# Reshaping a nanobody against a TfoX N-terminal domain protein

The target was a TfoX N-terminal domain-containing protein from Actinomycetota, possibly one domain of a longer chain. Its site was built mainly from loops and strands bearing several aromatic and basic side chains.

Target: MTVDELFERASRRLVRGPGVEQGRMLHAVGLRVAGGKYFAFVTGGQLVVKLPAGRVAELIASREGIPFSAGKGRPMKEWVGLRPRDEAACAAYLREARKFVAGESLVPG

Starting nanobody: QLQLVESGGGLVQAGGSMRLSCAASRNIDDADFGWHRQAPGKQRELVAKIEGGEPSYADSVKGRFTISRDNTKNTVYLQMNSLKVEDTAVYYCAALDFVDMEDYWGQGTQVTVSS

Modelled complex:
């Protein structure tokens, strides 16, 4: 099962619940907090999610994640590329990213 | 908010060239871009995109079109060579800005290729 297929399955479950919407991004279909910001999408066979910078650094150090770059090609501090092995792992990353982005709106920093 | 304004469209004979520009209202260092087009009676289709500095193209335009960006001018370009009548469409610039995670679209510029 590809990362795209895992994402589609996990996304269907999250979208049925409150507070998460699917939308069309330039790169791909993505998930966003309802009325808010995107926190996840798939590109290049990787799940890309927004997470706190420390968590991103942990995932990269453990080789579970790889750096994600956009724009002029510099790695993003709060975005990471992942290859979840199954739907449960994919869903867990999506919930973690949703929690971060929703909490980001409530607690400035 | 990011505003995108396309320019450079117009009438051109088949076999000719044209360069479209997409001027952004602010810094584009953390944004990816695409050009889409919509011919009359057809759905909007992706033509070219540039993501993390890497260009890619629809099969129908490979070898003829080139997307590029100039971050110092906050501008994205589409160079269109060897134009065909089938390239006639309204061309739209689109962006995904990773600072605010929002999609932005220009209002489009008409390209008409006459035989």
């Amino acid at each position: 099962m590809t990362v795209d297929e895992l994402f589609e399955r996990a996304s269907r479950r999250l979208v049925r619940g409150p507070g998460v919407e699917q939308g069309r991004m330039l790169h791909a279909v993505g998930l966003r907090v309802a009325g808010g910001k995107y926190f996840a999408f798939v590109t290049g066979g990787q799940l890309v999610v927004k997470l706190p910078a420390g968590r991103v650094a942990e995932l990269i150090a453990s080789r579970e994640g790889i750096p994600f770059s956009a724009g002029k090609g510099r790695p993003m501090k709060e975005w990471v590329g992942l290859r979840p092995r199954d739907e449960a792992a994919c869903a867990a990353y999506l919930r973690e990213a949703r929690k971060f982005v929703a909490g980001e709106s409530l607690v400035p920093g | 908010q990011l505003q995108l304004v396309e320019s450079g469209g117009g009438l051109v004979q088949a076999g000719g060239s044209m360069r479209l520009s997409c001027a952004a209202s602010r810094n584009i260092d953390d944004a990816d871009f695409g050009w889409h087009r919509q011919a009359p009676g057809k759905q909007r289709e992706l033509v070219a995109k540039i993501e993390g500095g890497e260009p890619s193209y629809a099969d129908s335009v490979k070898g003829r079109f080139t997307i590029s960006r100039d971050n110092t001018k906050n501008t994205v370009y589409l160079q269109m060579n060897s134009l065909k009548v089938e390239d006639t469409a309204v061309y739209y610039c689109a962006a995904l800005d990773f600072v605010d995670m929002e999609d932005y679209w220009g209002q489009g510029t008409q390209v008409t290729v006459s035989s």

No binder here was made or tested; structures and outcomes alike were computed. Numbering runs sequentially along each chain, not by an antibody scheme.

Initially, the binder's CDR3 placed Phe98 against target Phe41, Phe68, Ala70 and Trp79, and Leu96 against target Met25 and Leu26. Binder Asp29 and Asp32 in CDR1 and Gly53 in CDR2 held the target loop from Ala70 to Lys72. Each variant was built on the best design so far, called the parent.

## 1. A31V/E102R

After A31V/E102R, the binder was predicted to bind more tightly, and this variant became the parent. CDR1 position 31 only grazed target Gly71 before and after, and CDR3 position 102 had no lasting partner as either residue. The contacts did not explain the gain.

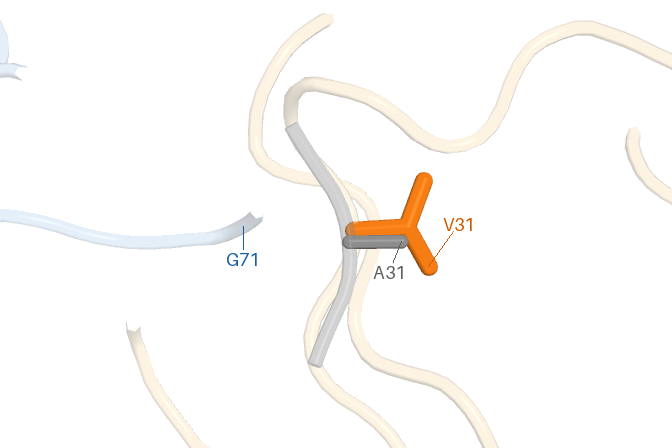
A31V beside target Gly71, with the old side chain gray, the new one orange and the target blue. Here and below, any dashes link polar atoms that lie close in one sampled model; some don't hold up in repeat predictions, and the text doesn't count them.

## 2. G53D/F98W

In the model, G53D/F98W left the binder far worse at binding, with no reliable placement on the target. Binder Gly53 had shared a backbone hydrogen bond with target Gly71, while Phe98 had nestled among target Phe41, Phe68, Ala70, Met76 and Trp79. Either enlargement could have disturbed a close fit.

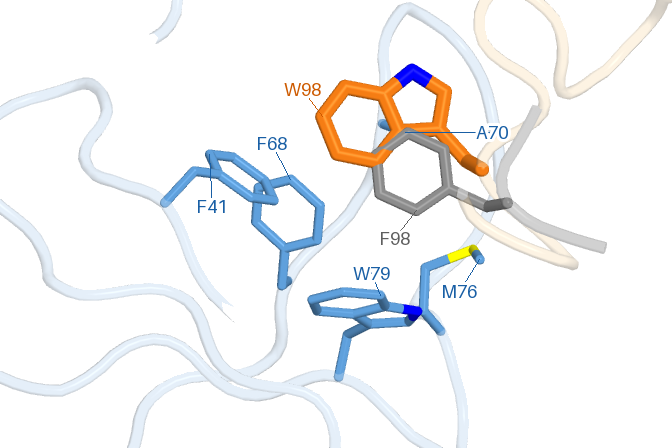
F98W with target Phe41, Phe68, Ala70, Met76 and Trp79.

## 3. D30Y/G53Q/R102D

The D30Y/G53Q/R102D variant was expected to bind much more weakly than the parent, and its position was uncertain. It removed the CDR1 carboxylate that paired Asp30 with target Arg74, and replaced the glycine bonded to target Gly71. Both were plausible costs, although the charge reversal at the unengaged binder position 102 could not be excluded.

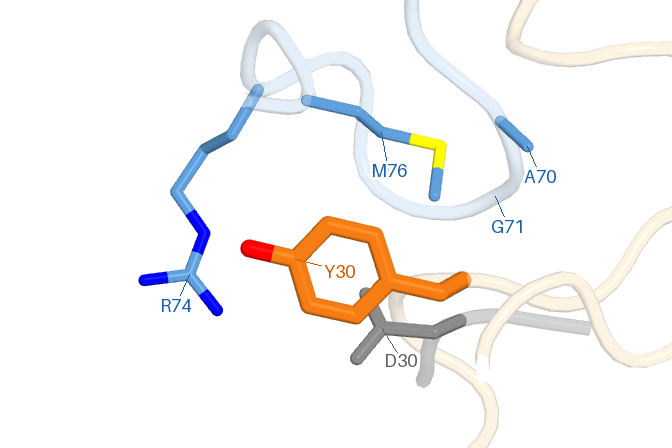
D30Y with target Ala70, Gly71, Arg74 and Met76.

## 4. L96N/F98M/R102N

After L96N/F98M/R102N, predicted binding fell sharply and no convincing complex emerged. Binder Leu96 had rested on target Met25 and Phe98 in the aromatic patch, while Arg102 had no regular partner. A polar amide at 96 and a flexible chain at 98 probably matched this nonpolar surface poorly, though their effects could not be separated.

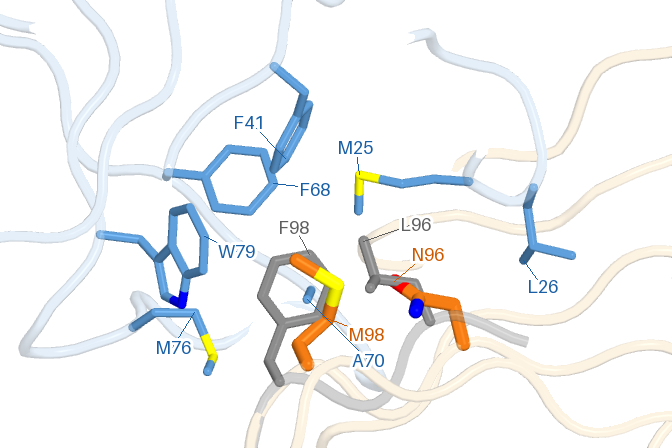
F98M and L96N with target Met25, Leu26, Phe41, Phe68 and Trp79.

## 5. D32T/F33L/R102K

In the model, D32T/F33L/R102K made the binder worse at binding. Binder Asp32 had leaned on target Ala70 and hydrogen-bonded to the Gly71 backbone, whereas threonine merely brushed Leu26 and Ala70. Binder position 33 lost its faint touch on target Leu26, and 102 stayed unengaged. The backbone bond from binder Gly53 to target Gly71 gave way to one from Gly52 to Ala70, suggesting that CDR2 had slipped along the target loop.

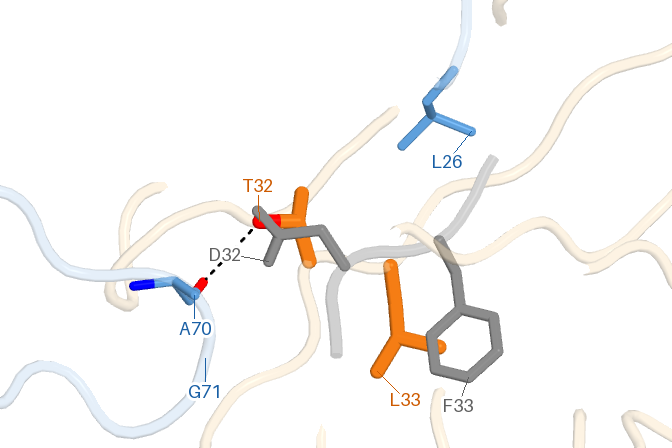
D32T and F33L with target Leu26, Ala70 and Gly71.

## 6. K49Y/A95E

The K49Y/A95E variant was predicted to bind far more weakly than the parent and could not be placed reliably. Binder Lys49 in CDR2 had scarcely reached target Thr43, and Ala95 in CDR3 had no persistent contact, so lost contacts explained little. The substitutions may instead have unsettled the nanobody's own loops.

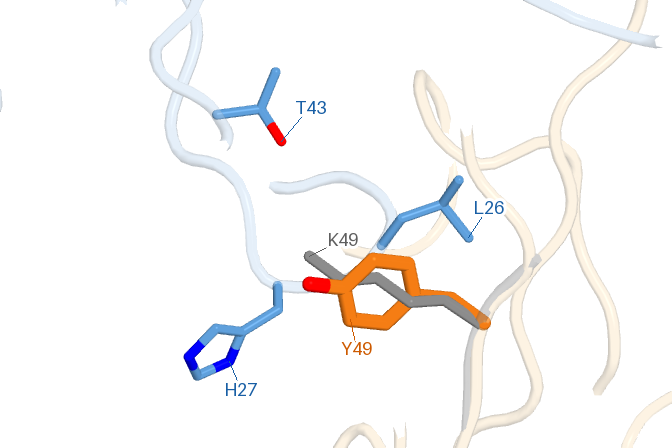
K49Y, laid onto the parent's pose, with target Leu26, His27 and Thr43.

## 7. V31F/F98W

After V31F/F98W, the binder was expected to bind much more loosely, with no well-defined orientation. Binder Val31 had lain just within reach of target Gly71, and Phe98 had packed against neighbouring Ala70 and the aromatic patch. Enlarging both may have crowded the same target loop.

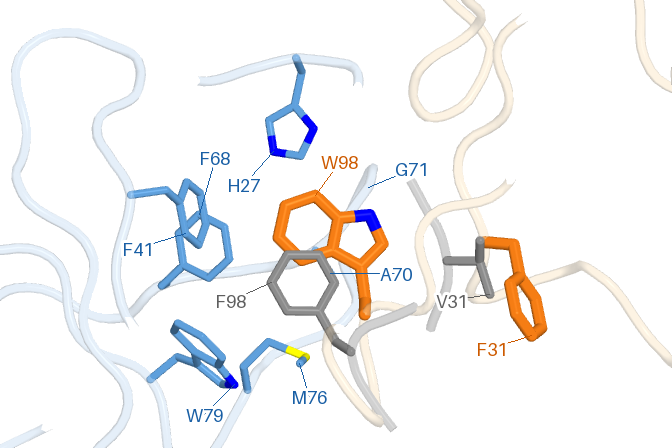
F98W and V31F with target Phe41, Phe68, Ala70, Gly71 and Trp79.

## 8. D30S/G53D/F98W

In the model, D30S/G53D/F98W weakened binding. Binder Ser30 gave up the salt bridge to target Arg74, Asp53 lost the backbone bond to Gly71, and Trp98 kept target Phe41, Phe68 and Ala70 but not Met76 or Trp79. Binder Asp29 also released target Lys72, and new packing of Arg102 on target Gly36 apparently did not compensate. Still, adding D30S made this a milder setback than variant 2, so the Arg74 salt bridge did not seem decisive by itself.

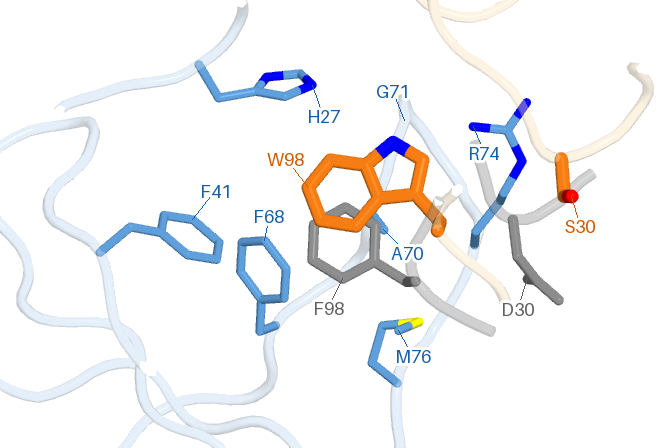
F98W and D30S with target Phe41, Phe68, Ala70, Arg74 and Met76.

## 9. D30N/L96Y/D100E

The D30N/L96Y/D100E variant was expected to bind less well than the parent. Neutral Asn30 traded the salt bridge with target Arg74 for glancing contacts with Gly71 and Met76. Binder Tyr96 extended beyond target Met25 to Leu26 and Tyr38, while position 100 still only skimmed target Lys37. Binder Phe98 gained target Met25, and binder Met101 gained target Val101. Broader packing thus did not make a better design, perhaps because of the lost charge or an awkward fit of the tyrosine.

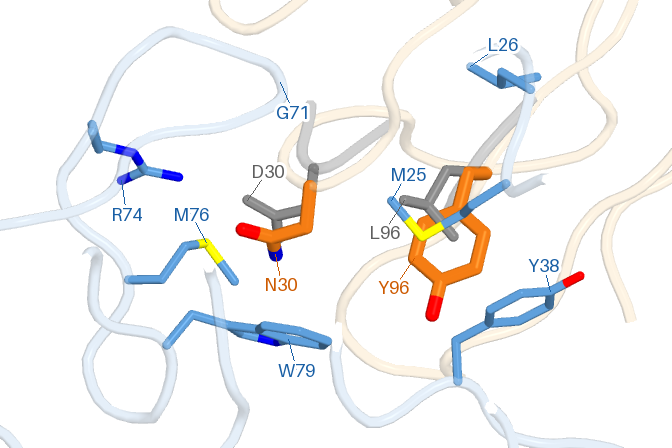
L96Y and D30N with target Met25, Leu26, Tyr38, Gly71, Arg74 and Met76.

## 10. D29L/F33L

After D29L/F33L, computed binding was far weaker and the complex poorly defined. Binder Asp29 had held target Lys72 through a backbone hydrogen bond, packing and a salt bridge, of which only the last required a carboxylate. Binder Phe33 had hardly touched target Leu26, but F33L had also featured in variant 5, so its ring may have supported CDR1 from within.

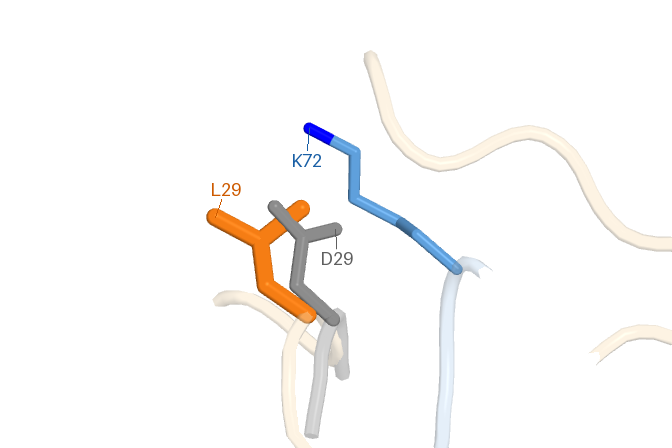
D29L with target Lys72.

## 11. G34F/E51W

In the model, G34F/E51W left the binder poorer at binding. Both positions had made only marginal contacts. Now Phe34 in CDR1 pressed on target Leu26 and His27, Trp51 in CDR2 lay on target Thr43, and binder Asp103 and Trp105 also met Leu26. These added contacts did not explain the loss, though fitting such large rings may have carried a cost.

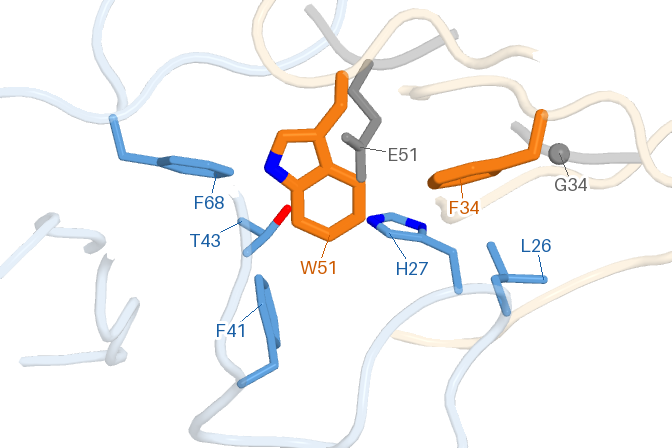
E51W and G34F with target Leu26, His27, Phe41, Thr43 and Phe68.

## 12. V31M/F98W

The V31M/F98W variant was predicted to bind more weakly than the parent. Binder Met31 still grazed target Gly71, and Trp98 kept the phenylalanine's partners, but framework Arg69 came away from target Gly71. The setback was smaller than in variant 7, which differed only at 31, suggesting that flexible methionine was easier to accommodate there than phenylalanine.

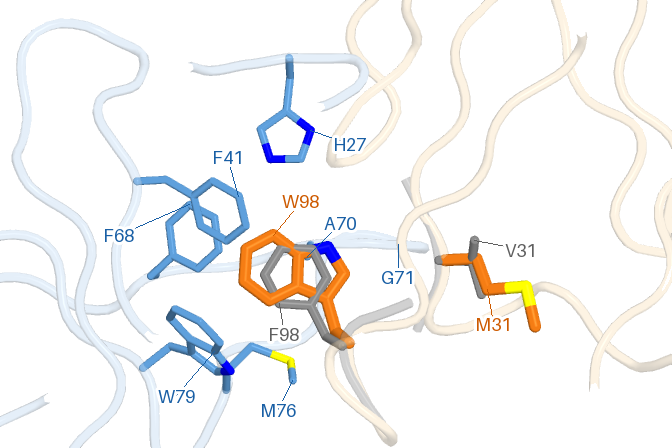
F98W and V31M with target Phe41, Phe68, Gly71, Met76 and Trp79.

## 13. D29S/K49R

After D29S/K49R, the binder was expected to bind far more loosely and found no dependable position. Serine at 29 could not retain the salt bridge to target Lys72, while arginine at 49 preserved the charge of a residue that had only brushed target Thr43. The lost ion pair was one possible cause, but it was not tested alone.

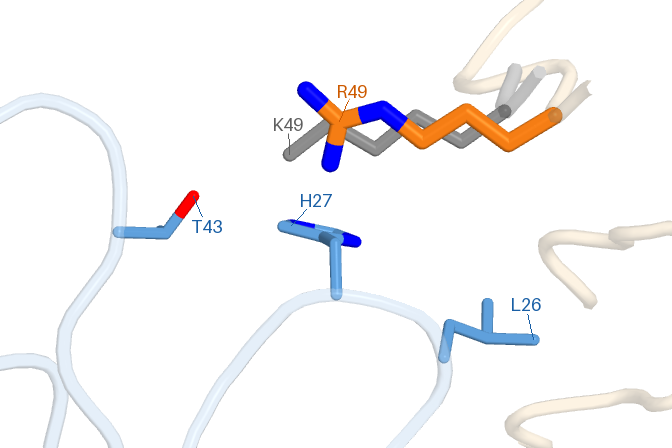
K49R with target Leu26, His27 and Thr43.

## 14. D29L/D30Y/F98W

In the model, D29L/D30Y/F98W greatly impaired binding and left no trustworthy arrangement. CDR1 lost the carboxylates that had paired with target Lys72 and Arg74, just as the CDR3 ring in the aromatic patch grew. Poorer charge matching to the basic loop may have contributed.

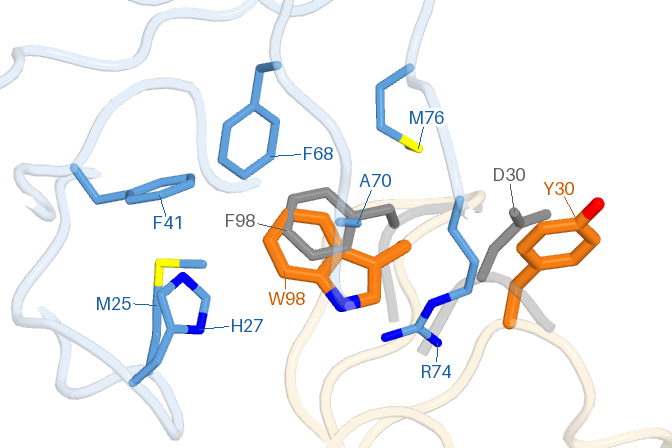
F98W and D30Y with target Met25, His27, Phe41, Phe68 and Arg74.

## 15. D30Y/F98W

The D30Y/F98W variant was predicted to bind much more weakly than the parent, again without a clear placement. Compared with variant 14, keeping binder Asp29 brought no rescue. Putting a bulky neutral ring in place of the partner of target Arg74, together with a larger ring at binder position 98, was enough for a large loss.

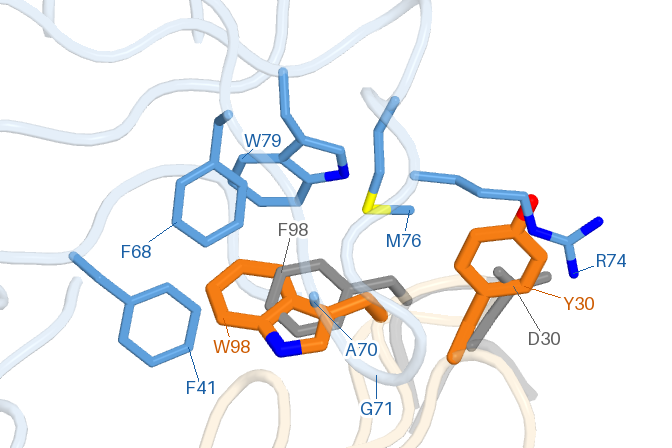
F98W and D30Y with target Phe41, Phe68, Arg74, Met76 and Trp79.

## 16. D29L/M101A

After D29L/M101A, the binder was predicted to bind more tightly, and both substitutions were carried forward. Leu29 lost the salt bridge to target Lys72 but kept the packing and backbone hydrogen bond, so that charge was dispensable here.

In CDR3, Ala101 retained the backbone bond to target Tyr38 and the packing on Lys37, while exchanging Trp79 for Lys50. Binder Phe98 gained a backbone hydrogen bond to target Trp79, and Asp30 settled against target Met76. The smaller side chain at 101 may have let the CDR3 backbone approach more closely, though the gain belonged to the pair.

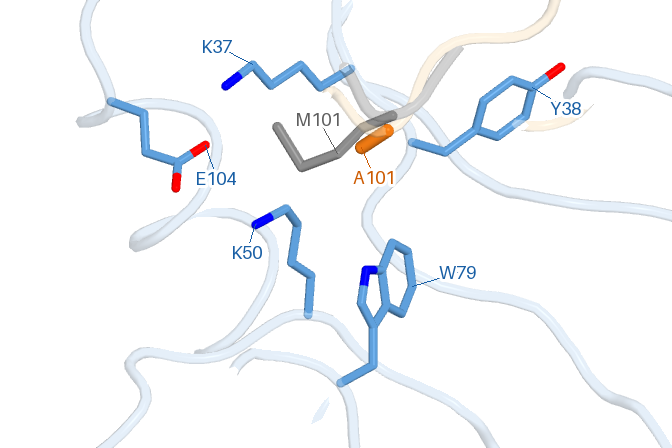
M101A with target Lys37, Tyr38, Lys50, Trp79 and Glu104.

## 17. D30I/D100Q

In the model, D30I/D100Q made binding far worse than in the new parent, and the complex became uncertain. Binder Asp30 had rested on target Met76, and Asp100 had lightly touched target Lys37. Those modest contacts hardly explained so large a loss, but removing negative charges near a basic surface might have weakened longer-range attraction.

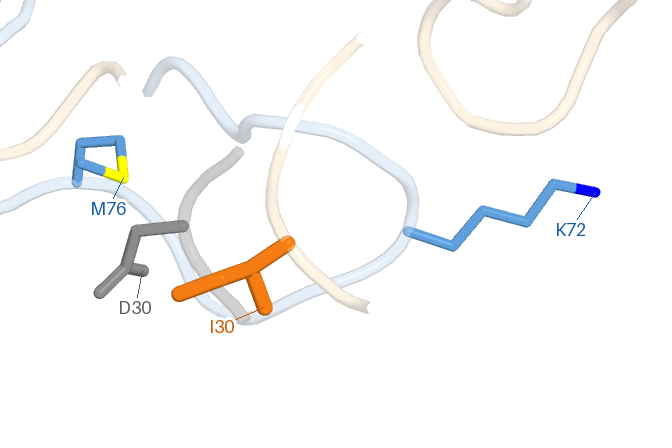
D30I with target Lys72 and Met76.

## 18. P55T/F98W/D103L

The P55T/F98W/D103L variant was expected to bind more strongly than the parent, and replaced it. Binder Trp98 kept the phenylalanine's packing and its backbone bond to target Trp79, and also reached target Met25 and His27. Binder Asp103 had formed a salt bridge with target Arg32 and had hydrogen-bonded to and packed on Tyr38; leucine only grazed Arg24, Leu26 and Tyr38. CDR2 position 55 remained without a steady partner.

Elsewhere, the binder's Val99 backbone bonded to target Lys50, and Ala101 met target Trp79. Binder Leu29 released target Lys72, while Asp32 left target Ala70 to form a salt bridge with that lysine. Every earlier variant containing Trp98 had lost ground, so context seemed to matter: the small Ala101, or the release of position 103, may have let CDR3 seat the larger ring.

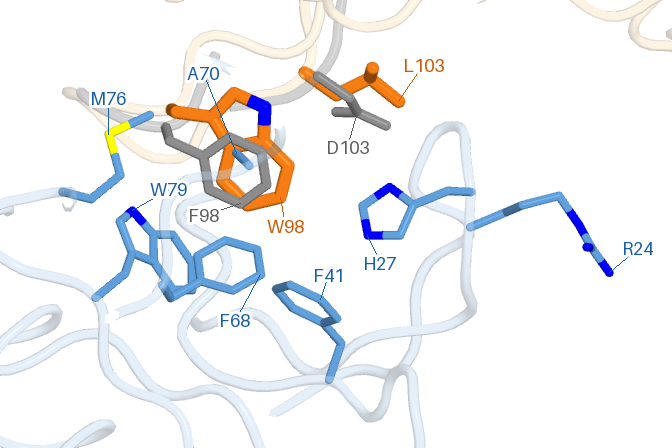
F98W and D103L with target Arg24, His27, Phe41, Phe68 and Trp79.

## 19. E51Y/L96Y/A101L

After E51Y/L96Y/A101L, predicted binding dropped steeply and no reliable complex remained. Binder Glu51 had skirted target Leu26, His27 and Lys72, and Leu96 had lain on target Met25 and Leu26. Binder Ala101 had fitted against target Lys50 and Trp79 with its backbone bonded to Tyr38. Each substitution added bulk, which may have prevented that close approach.

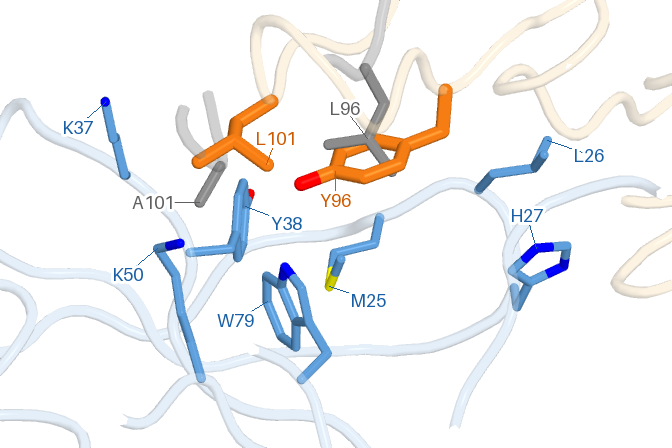
A101L and L96Y with target Met25, Leu26, Tyr38, Lys50 and Trp79.

## The final design and what the target favors

The best design was variant 18, carrying D29L/A31V/P55T/F98W/M101A/E102R/D103L. It was predicted to bind far better than the starting nanobody, with moderate confidence in the modelled interface.

Final nanobody: QLQLVESGGGLVQAGGSMRLSCAASRNILDVDFGWHRQAPGKQRELVAKIEGGETSYADSVKGRFTISRDNTKNTVYLQMNSLKVEDTAVYYCAALDWVDARLYWGQGTQVTVSS

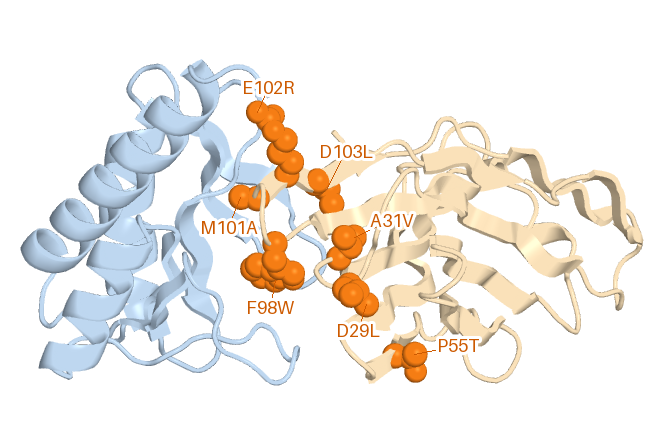
The final complex, with the target pale blue, the binder pale orange and side chains that differ from the start as orange spheres.

The predictions favored an interface carried by CDR3. At its centre was an aromatic residue at binder position 98, facing target Phe41, Phe68, Ala70, Met76 and Trp79. Phenylalanine served in the earlier parents, whereas tryptophan succeeded only in a background that included Ala101 and Leu103. Beside it, the favored arrangement had Leu96 on target Met25 and Leu26, a small side chain at 101, and backbone hydrogen bonds from binder positions 98, 99 and 101 to target Trp79, Lys50 and Tyr38, respectively. Binder Arg102 ended up bonded to the target Gly35 backbone and packed against Lys37.

Opposite the target's basic loop, the predictions favored some acidic character in CDR1, with Asp32 pairing with target Lys72 and Asp30 retained, although Asp29 could be spared. They disfavored variants that replaced binder Asp30, Phe33, Lys49, Gly53 or Leu96, or put large rings at 31, 34 or 51. Since those substitutions always came with others, they were cautions rather than rules for single positions.